# Minibinder variants against a universal stress protein

The starting design is a 63-residue minibinder that rests two helices and their connecting loop against a universal stress protein from Cyanophyceae.

Target: MYQKILVAIDTSERGKNVFEKALSLAKTNNANLMLLHVLSPEEDNSPLAIPTDFSAPYCDISEVAYKTWQEQWQTFENIGLEVLHSFEKKAKQAEVNVELKQFYGSASRVICKEAKDWQADLIVVGRRGRSGLSEMILGSVSNYVLHHAHCSVLIVQ

Starting design: LKALKEQLQFAKEMRAKFLYHYEDTPNDSDDPEEDRIQKNASKTHFDGIINHLKEAIRRAEAQ

The predicted pose of the binder on its target:
Amino acid sequence: MYQKILVAIDTSERGKNVFEKALSLAKTNNANLMLLHVLSPEEDNSPLAIPTDFSAPYCDISEVAYKTWQEQWQTFENIGLEVLHSFEKKAKQAEVNVELKQFYGSASRVICKEAKDWQADLIVVGRRGRSGLSEMILGSVSNYVLHHAHCSVLIVQ
Amino acid sequence: LKALKEQLQFAKEMRAKFLYHYEDTPNDSDDPEEDRIQKNASKTHFDGIINHLKEAIRRAEAQ
Repeated sequence: MYQKILVAIDTSERGKNVFEKALSLAKTNNANLMLLHVLSPEEDNSPLAIPTDFSAPYCDISEVAYKTWQEQWQTFENIGLEVLHSFEKKAKQAEVNVELKQFYGSASRVICKEAKDWQADLIVVGRRGRSGLSEMILGSVSNYVLHHAHCSVLIVQ
Repeated sequence: LKALKEQLQFAKEMRAKFLYHYEDTPNDSDDPEEDRIQKNASKTHFDGIINHLKEAIRRAEAQ
């Protein structure tokens, strides 16, 4: 059965459901649980990127815009930590051994690399991505993880 | 000027954090071209921010 379960957490309401499924599996399997949050500019809830248009001569981005951008990333980081700590409390109450990690980067790349480095035997991710076409379409993160993971993947709908 | 230099330092730190998992692009990647595309996109984004901040600092120092 599974011994080391890594779950990718985002700050959306969907992230709670993904966590609860992973926690249930960790409890049933008596597994160690890793909660991973990736601070990614591609995530729907991430701060707005500062617009940079290299085809235009000298886009004057104000000092205020840069400060706002910096504060938005710090806020997003703090919100993610609050979510991780809330989930950690739930895991400890369920008597599940739990670890937390937070990284900046591409979610798909970070998930696969950290799972390999930690030697996870299960990766748990949400199915959700942009839905302009169909609810049947895998998001880019879950699709990448399915194709590149070194271990089993559970996609939570 | 001081604020611009602090913002440049922050942008450099963010670049390093976002590229951390691409450091020395490992040969064990299952899709090295996709990894290269993702790395280059992030690098281009942050290098653009950094270059704009460097230019703003140059202009401020010239005054």

The binder's first helix lies along the target's Tyr66, Trp69, Trp73 and Tyr104. Its second helix also meets Tyr66 and Trp69, while its loop reaches the target's Arg109. All structures and binding effects here come from computation, not measurement.

## Design 1: F18D

Problem: Phe18, in the binder's first helix, rests on the target's Pro41, Trp73, Tyr104 and Gly105. How does aspartate compare?

Solution: Predicted affinity falls, and the swap is dropped. No reliable pose emerges to explain why, though burying a charge among these rings is probably costly.

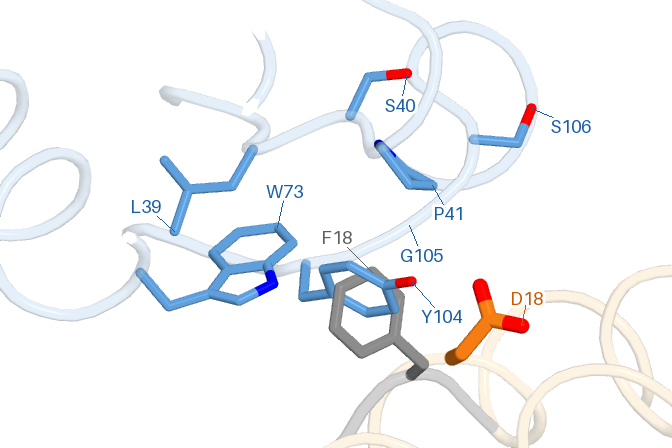
F18D near the target's Pro41, Trp73 and Tyr104, with the old side chain gray, the new one orange and target residues blue. In every panel, a dashed line is a polar contact in that particular model; the text follows the consensus of the predictions, so the two can differ.

## Design 2: Q7L

Problem: Gln7, in the binder's first helix, touches the target's Tyr66 and hydrogen-bonds to its Glu63 backbone. What does leucine do here?

Solution: The design comes out ahead in the prediction and becomes the best design so far. Leu7 lies against the target's Tyr66, Lys67 and Gln70, while binder His52 gains packing and a hydrogen bond with Tyr66. Broader nonpolar contact seems to outweigh the lost backbone bond.

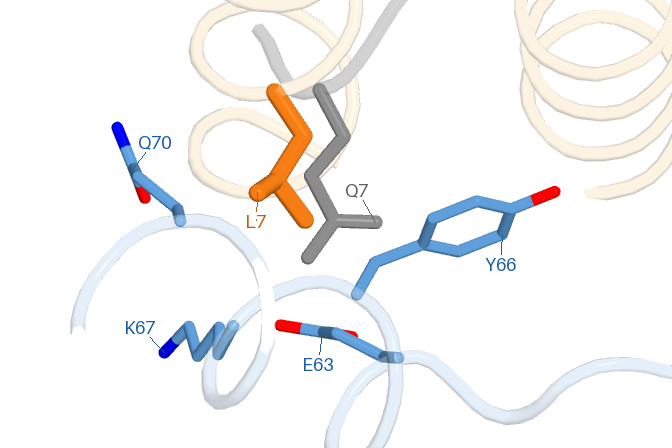
Q7L beside the target's Glu63, Tyr66, Lys67 and Gln70.

## Design 3: I49A

Problem: Ile49, in the binder's second helix, sits against the target's Tyr66 and Trp69. What follows from a swap to alanine?

Solution: The swap is expected to hurt, so isoleucine stays. Ala49 hardly reaches either ring, and binder His21 loses its backbone hydrogen bond to the target's Arg109. A lone methyl group probably leaves this space underfilled.

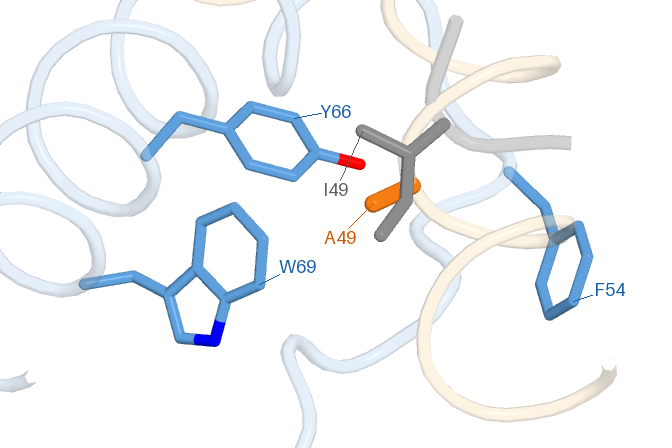
I49A with the target's Phe54, Tyr66 and Trp69.

## Design 4: F10D

Problem: Phe10, in the binder's first helix, leans on the target's Trp69 and Gln70. How does aspartate fare?

Solution: Predicted affinity falls sharply, and Phe10 is retained. Asp10 keeps only Gln70. Binder Ala11 and Ile49 also lose Trp69, and Leu7 loses Gln70, although Ala11 gains packing and a backbone hydrogen bond with the target's Tyr66. The phenyl ring likely supports a whole nonpolar cluster around Trp69.

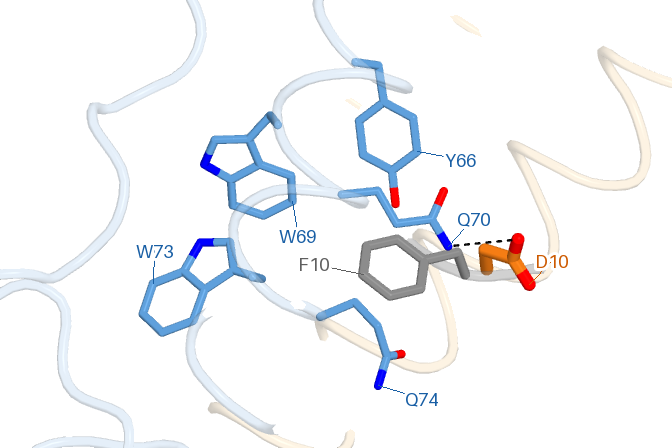
F10D facing the target's Trp69, Gln70 and Trp73.

## Design 5: H45Y

Problem: His45, in the binder's second helix, only grazes the target's Phe54. What happens with tyrosine?

Solution: This swap is predicted to improve binding and is carried forward. Tyr45 settles against the target's Ala49 and Thr52, hydrogen-bonding to its Ile50 backbone and to its Trp69. The longer, hydroxyl-tipped side chain appears to span a gap that histidine cannot.

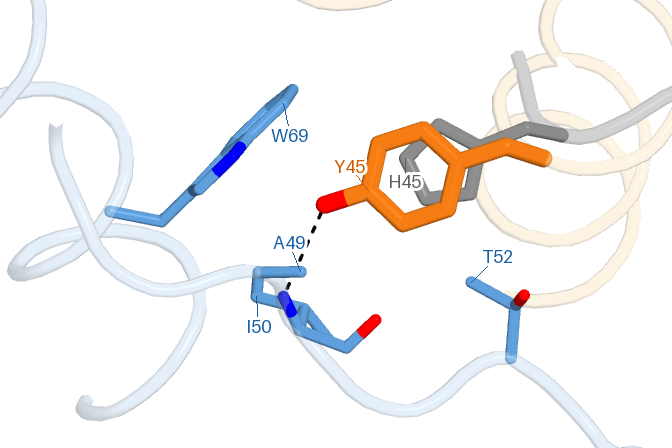
H45Y among the target's Ala49, Ile50, Thr52 and Trp69.

## Design 6: F10S

Problem: Binder Phe10 contacts the target's Trp69 and Gln70. What if it becomes a small, neutral serine?

Solution: The design underperforms badly in silico and is set aside. Ser10 hydrogen-bonds to Gln70 but loses Trp69, and the binder shifts, rearranging contacts along its first helix. Since serine and aspartate both fare poorly, the missing ring is a likelier cause than charge alone.

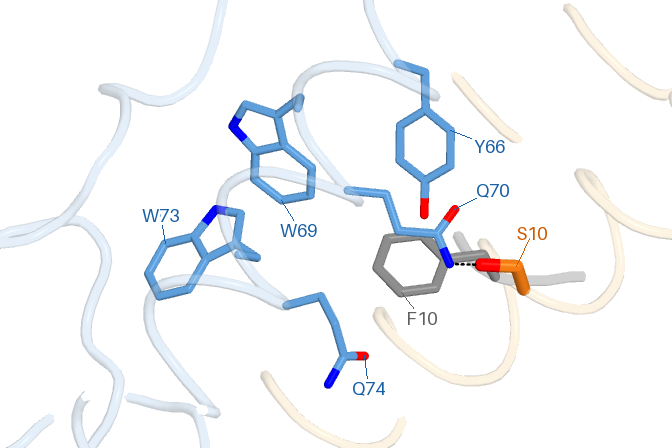
F10S beside the target's Tyr66, Trp69 and Gln70.

## Design 7: K17R

Problem: Lys17, in the binder's first helix, lies on the target's Tyr104. Does arginine change anything?

Solution: Predicted affinity is about the same, and lysine stays. Arg17 rests on the same ring, suggesting that either long, positive side chain serves.

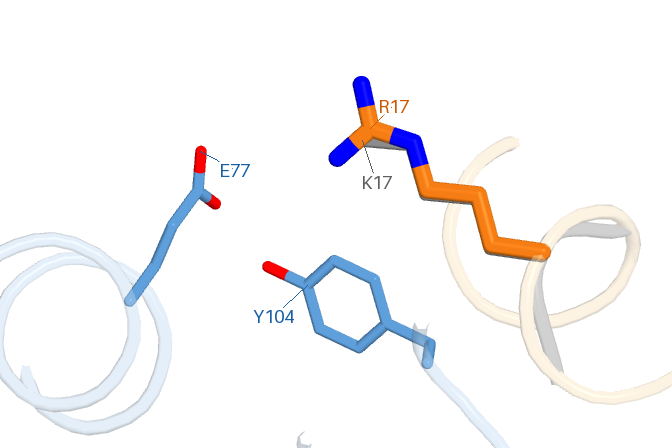
K17R near the target's Glu77 and Tyr104.

## Design 8: A56M

Problem: Ala56, in the binder's second helix, has no consistent contact with the target. What is the effect of methionine?

Solution: Predicted affinity rises, making this the best design so far. Met56 reaches the target's Glu63 and Tyr66. Its long, flexible side chain probably extends the nonpolar cover over Tyr66.

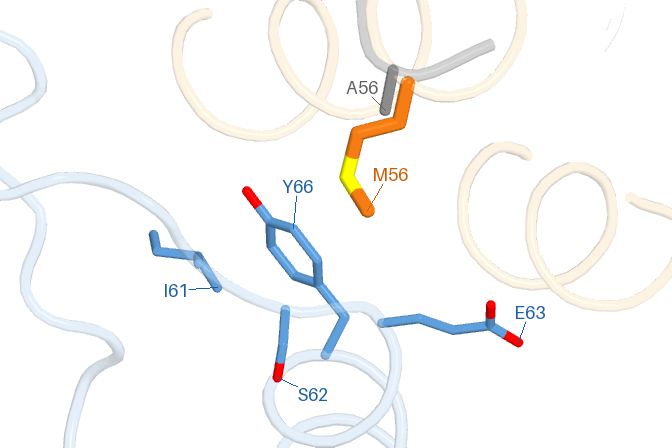
A56M with the target's Ile61, Glu63 and Tyr66.

## Design 9: L1S and D31L

Problem: Leu1, at the binder's N-terminus, makes no lasting target contact, while Asp31 in its loop forms a salt bridge with the target's Arg109. How do serine and leucine, respectively, compare?

Solution: The pair outperforms the best design so far in silico, and both swaps are kept. Ser1 only brushes the target's Glu63, as Leu31 does Arg109, but binder Asp24 gains a salt bridge to Arg109. The loop may sit better with this pairing, though neither swap can be credited alone.

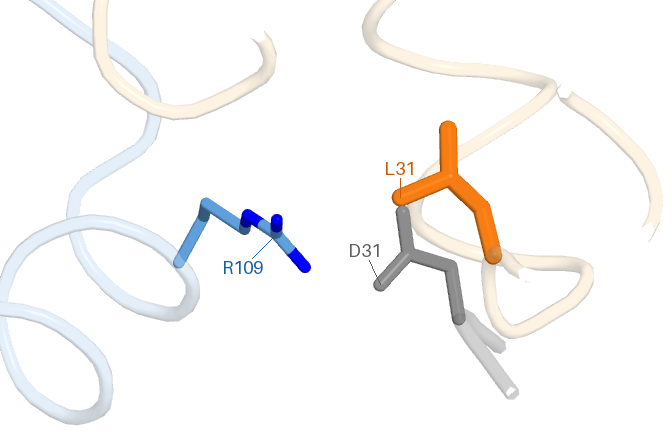
D31L beside the target's Arg109.

## Design 10: T25E and F46H

Problem: Thr25 in the binder's loop hydrogen-bonds to the target's Arg109, and Phe46 in its second helix meets the target's Trp69. What comes of glutamate and histidine in their places?

Solution: The prediction is essentially level, and neither swap is kept. Each new residue only skims the old partner. Binder Asp24 loses its bridge to Arg109, while binder Met14 gains contact with Trp69. The contacts do not explain why the losses cost so little.

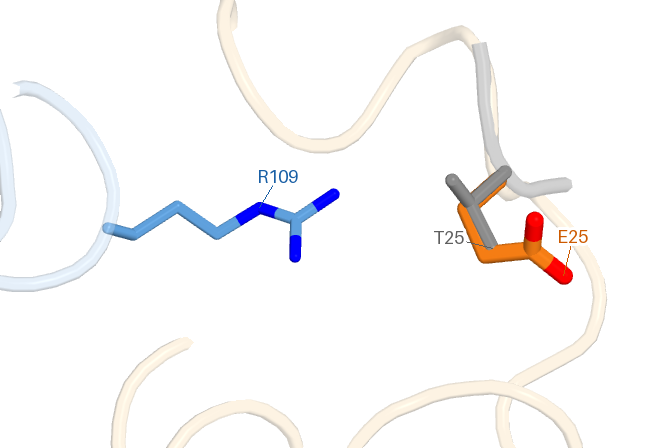
T25E next to the target's Arg109.

## Design 11: P32D and Q38M

Problem: Pro32 in the binder's loop rests on the target's His148, and Gln38 in its second helix grazes the target's Glu42 and Ser106. How do aspartate and methionine fare there?

Solution: Binding is expected to stay much the same, so neither is adopted. Asp32 hydrogen-bonds to His148, Met38 lightly brushes the target's Ser106, Ser108, Arg109 and Tyr144, and binder Thr25 loses its bond to Arg109. Gains and losses may cancel.

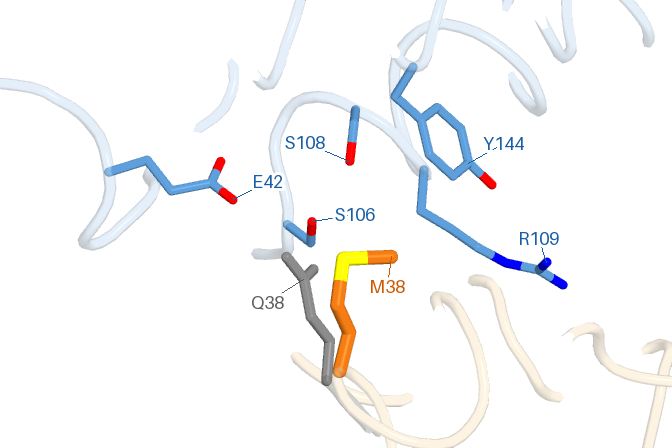
Q38M among the target's Ser106, Ser108, Arg109 and Tyr144.

## Design 12: Q38M

Problem: Binder Gln38 just reaches the target's Glu42 and Ser106. What does methionine do by itself?

Solution: The design roughly ties in silico, and glutamine remains. Met38 makes the same faint contacts, so the position seems peripheral.

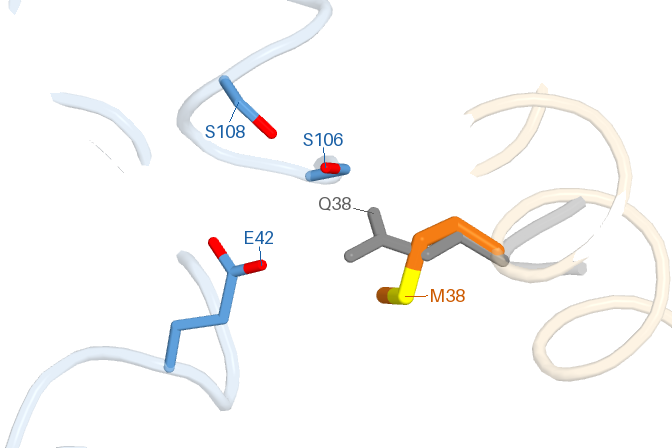
Q38M near the target's Glu42, Ser106 and Ser108.

## Design 13: M14Y

Problem: Met14, in the binder's first helix, nestles against the target's Trp73 and Tyr104. How does tyrosine compare?

Solution: The swap is predicted to impair binding and is discarded. Tyr14 keeps both contacts and adds a hydrogen bond to Tyr104, so the contacts alone give no explanation. Perhaps the rigid ring fits awkwardly, or its hydroxyl is costly to bury.

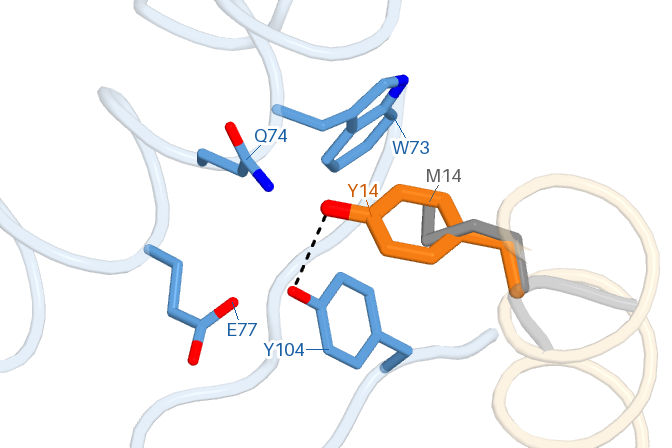
M14Y beside the target's Trp73 and Tyr104.

## Design 14: F18N

Problem: Binder Phe18 covers the target's Pro41, Trp73, Tyr104 and Gly105. What happens with asparagine?

Solution: Predicted affinity hardly moves, and Phe18 stays. Asn18 trades the packing for a hydrogen bond to the Gly105 backbone, which may compensate. Aspartate's setback, though seen in an earlier design, thus probably reflects its charge more than the missing ring.

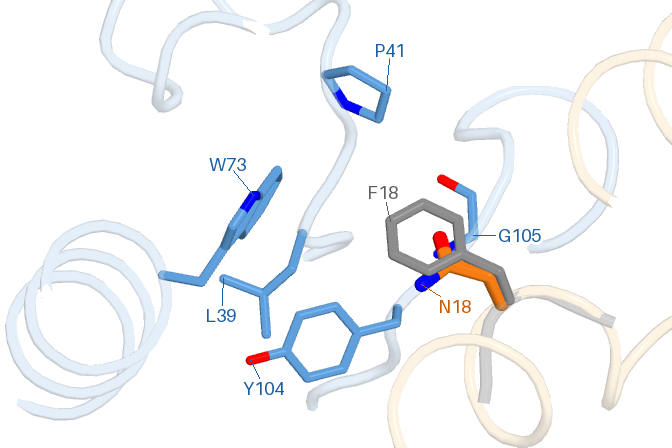
F18N with the target's Pro41, Trp73, Tyr104 and Gly105.

## Design 15: T25E and Q38M

Problem: Binder Thr25 hydrogen-bonds to the target's Arg109, and binder Gln38 skims the target's Glu42 and Ser106. What do glutamate and methionine do together?

Solution: No clear change is predicted, and neither swap is carried forward. Both residues make only glancing contact with those partners, and binder His52 loses the target's Phe54. The Thr25 hydrogen bond again looks dispensable.

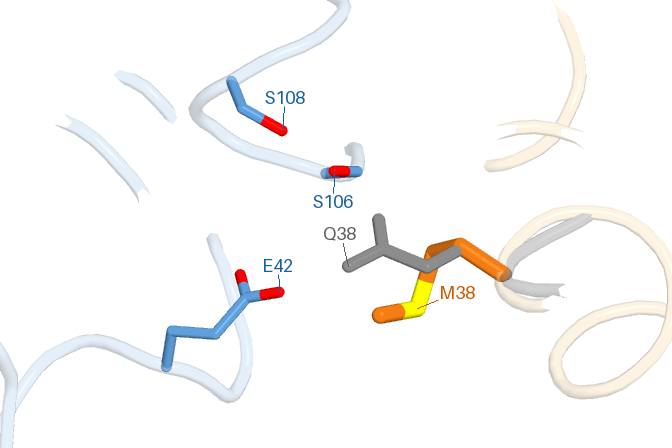
Q38M alongside the target's Glu42, Ser106 and Ser108.

## Design 16: M14I

Problem: Binder Met14 lies against the target's Trp73 and Tyr104. How does branched isoleucine fare?

Solution: The two come out about even in the prediction, so methionine stays. Ile14 holds both contacts, and binder Phe10 gains one with Trp73. Set beside tyrosine, this suggests the site prefers a medium-sized nonpolar side chain.

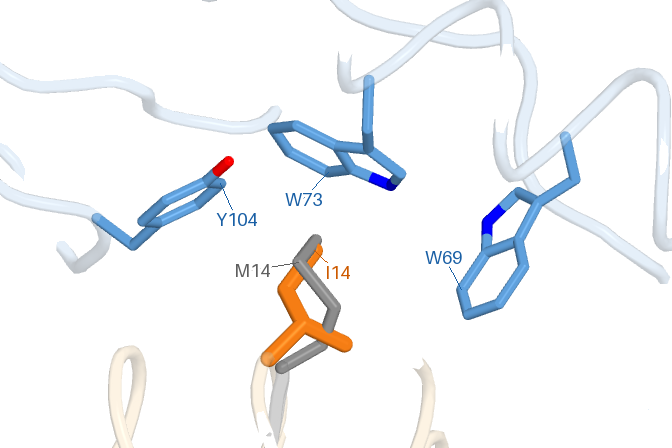
M14I near the target's Trp69, Trp73 and Tyr104.

## What this target wants from a binder

Design 9 is the best overall. It carries L1S, Q7L, D31L, H45Y and A56M, has a confidently modelled interface, and comes out far ahead of the start in the prediction.

Final design: SKALKELLQFAKEMRAKFLYHYEDTPNDSDLPEEDRIQKNASKTYFDGIINHLKEMIRRAEAQ

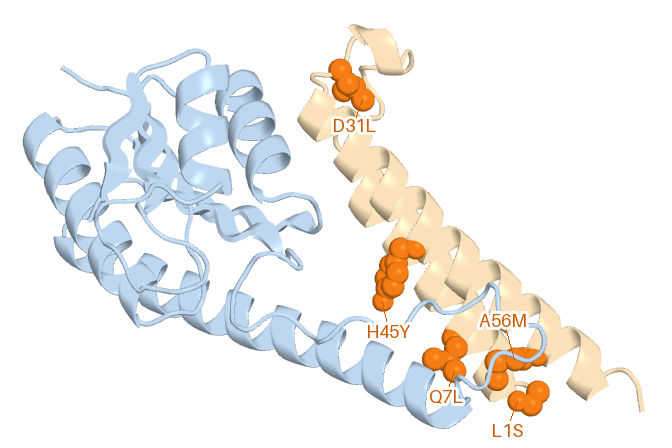
The final complex, with the target pale blue, the binder pale orange and side chains that differ from the start as orange spheres.

The predictions favor nonpolar cover over the target's Tyr66 and Trp69. On the binder, that means a phenyl ring at position 10 above all, with sizeable aliphatic side chains such as Leu7, Ile49 and Met56. Binder Tyr45 adds packing and hydrogen bonding at the neighboring target loop.

Near the target's Trp73 and Tyr104, the predictions accept methionine or isoleucine at binder position 14, lysine or arginine at 17, and phenylalanine or asparagine at 18. Binder positions 25, 32, 38 and 46 tolerate the swaps tried, and Ser1 and Leu31 are favored as a pair.

The changes to avoid, all expected to weaken binding, are a small polar residue at binder position 10, alanine at 49, tyrosine at 14 and negatively charged aspartate at 18.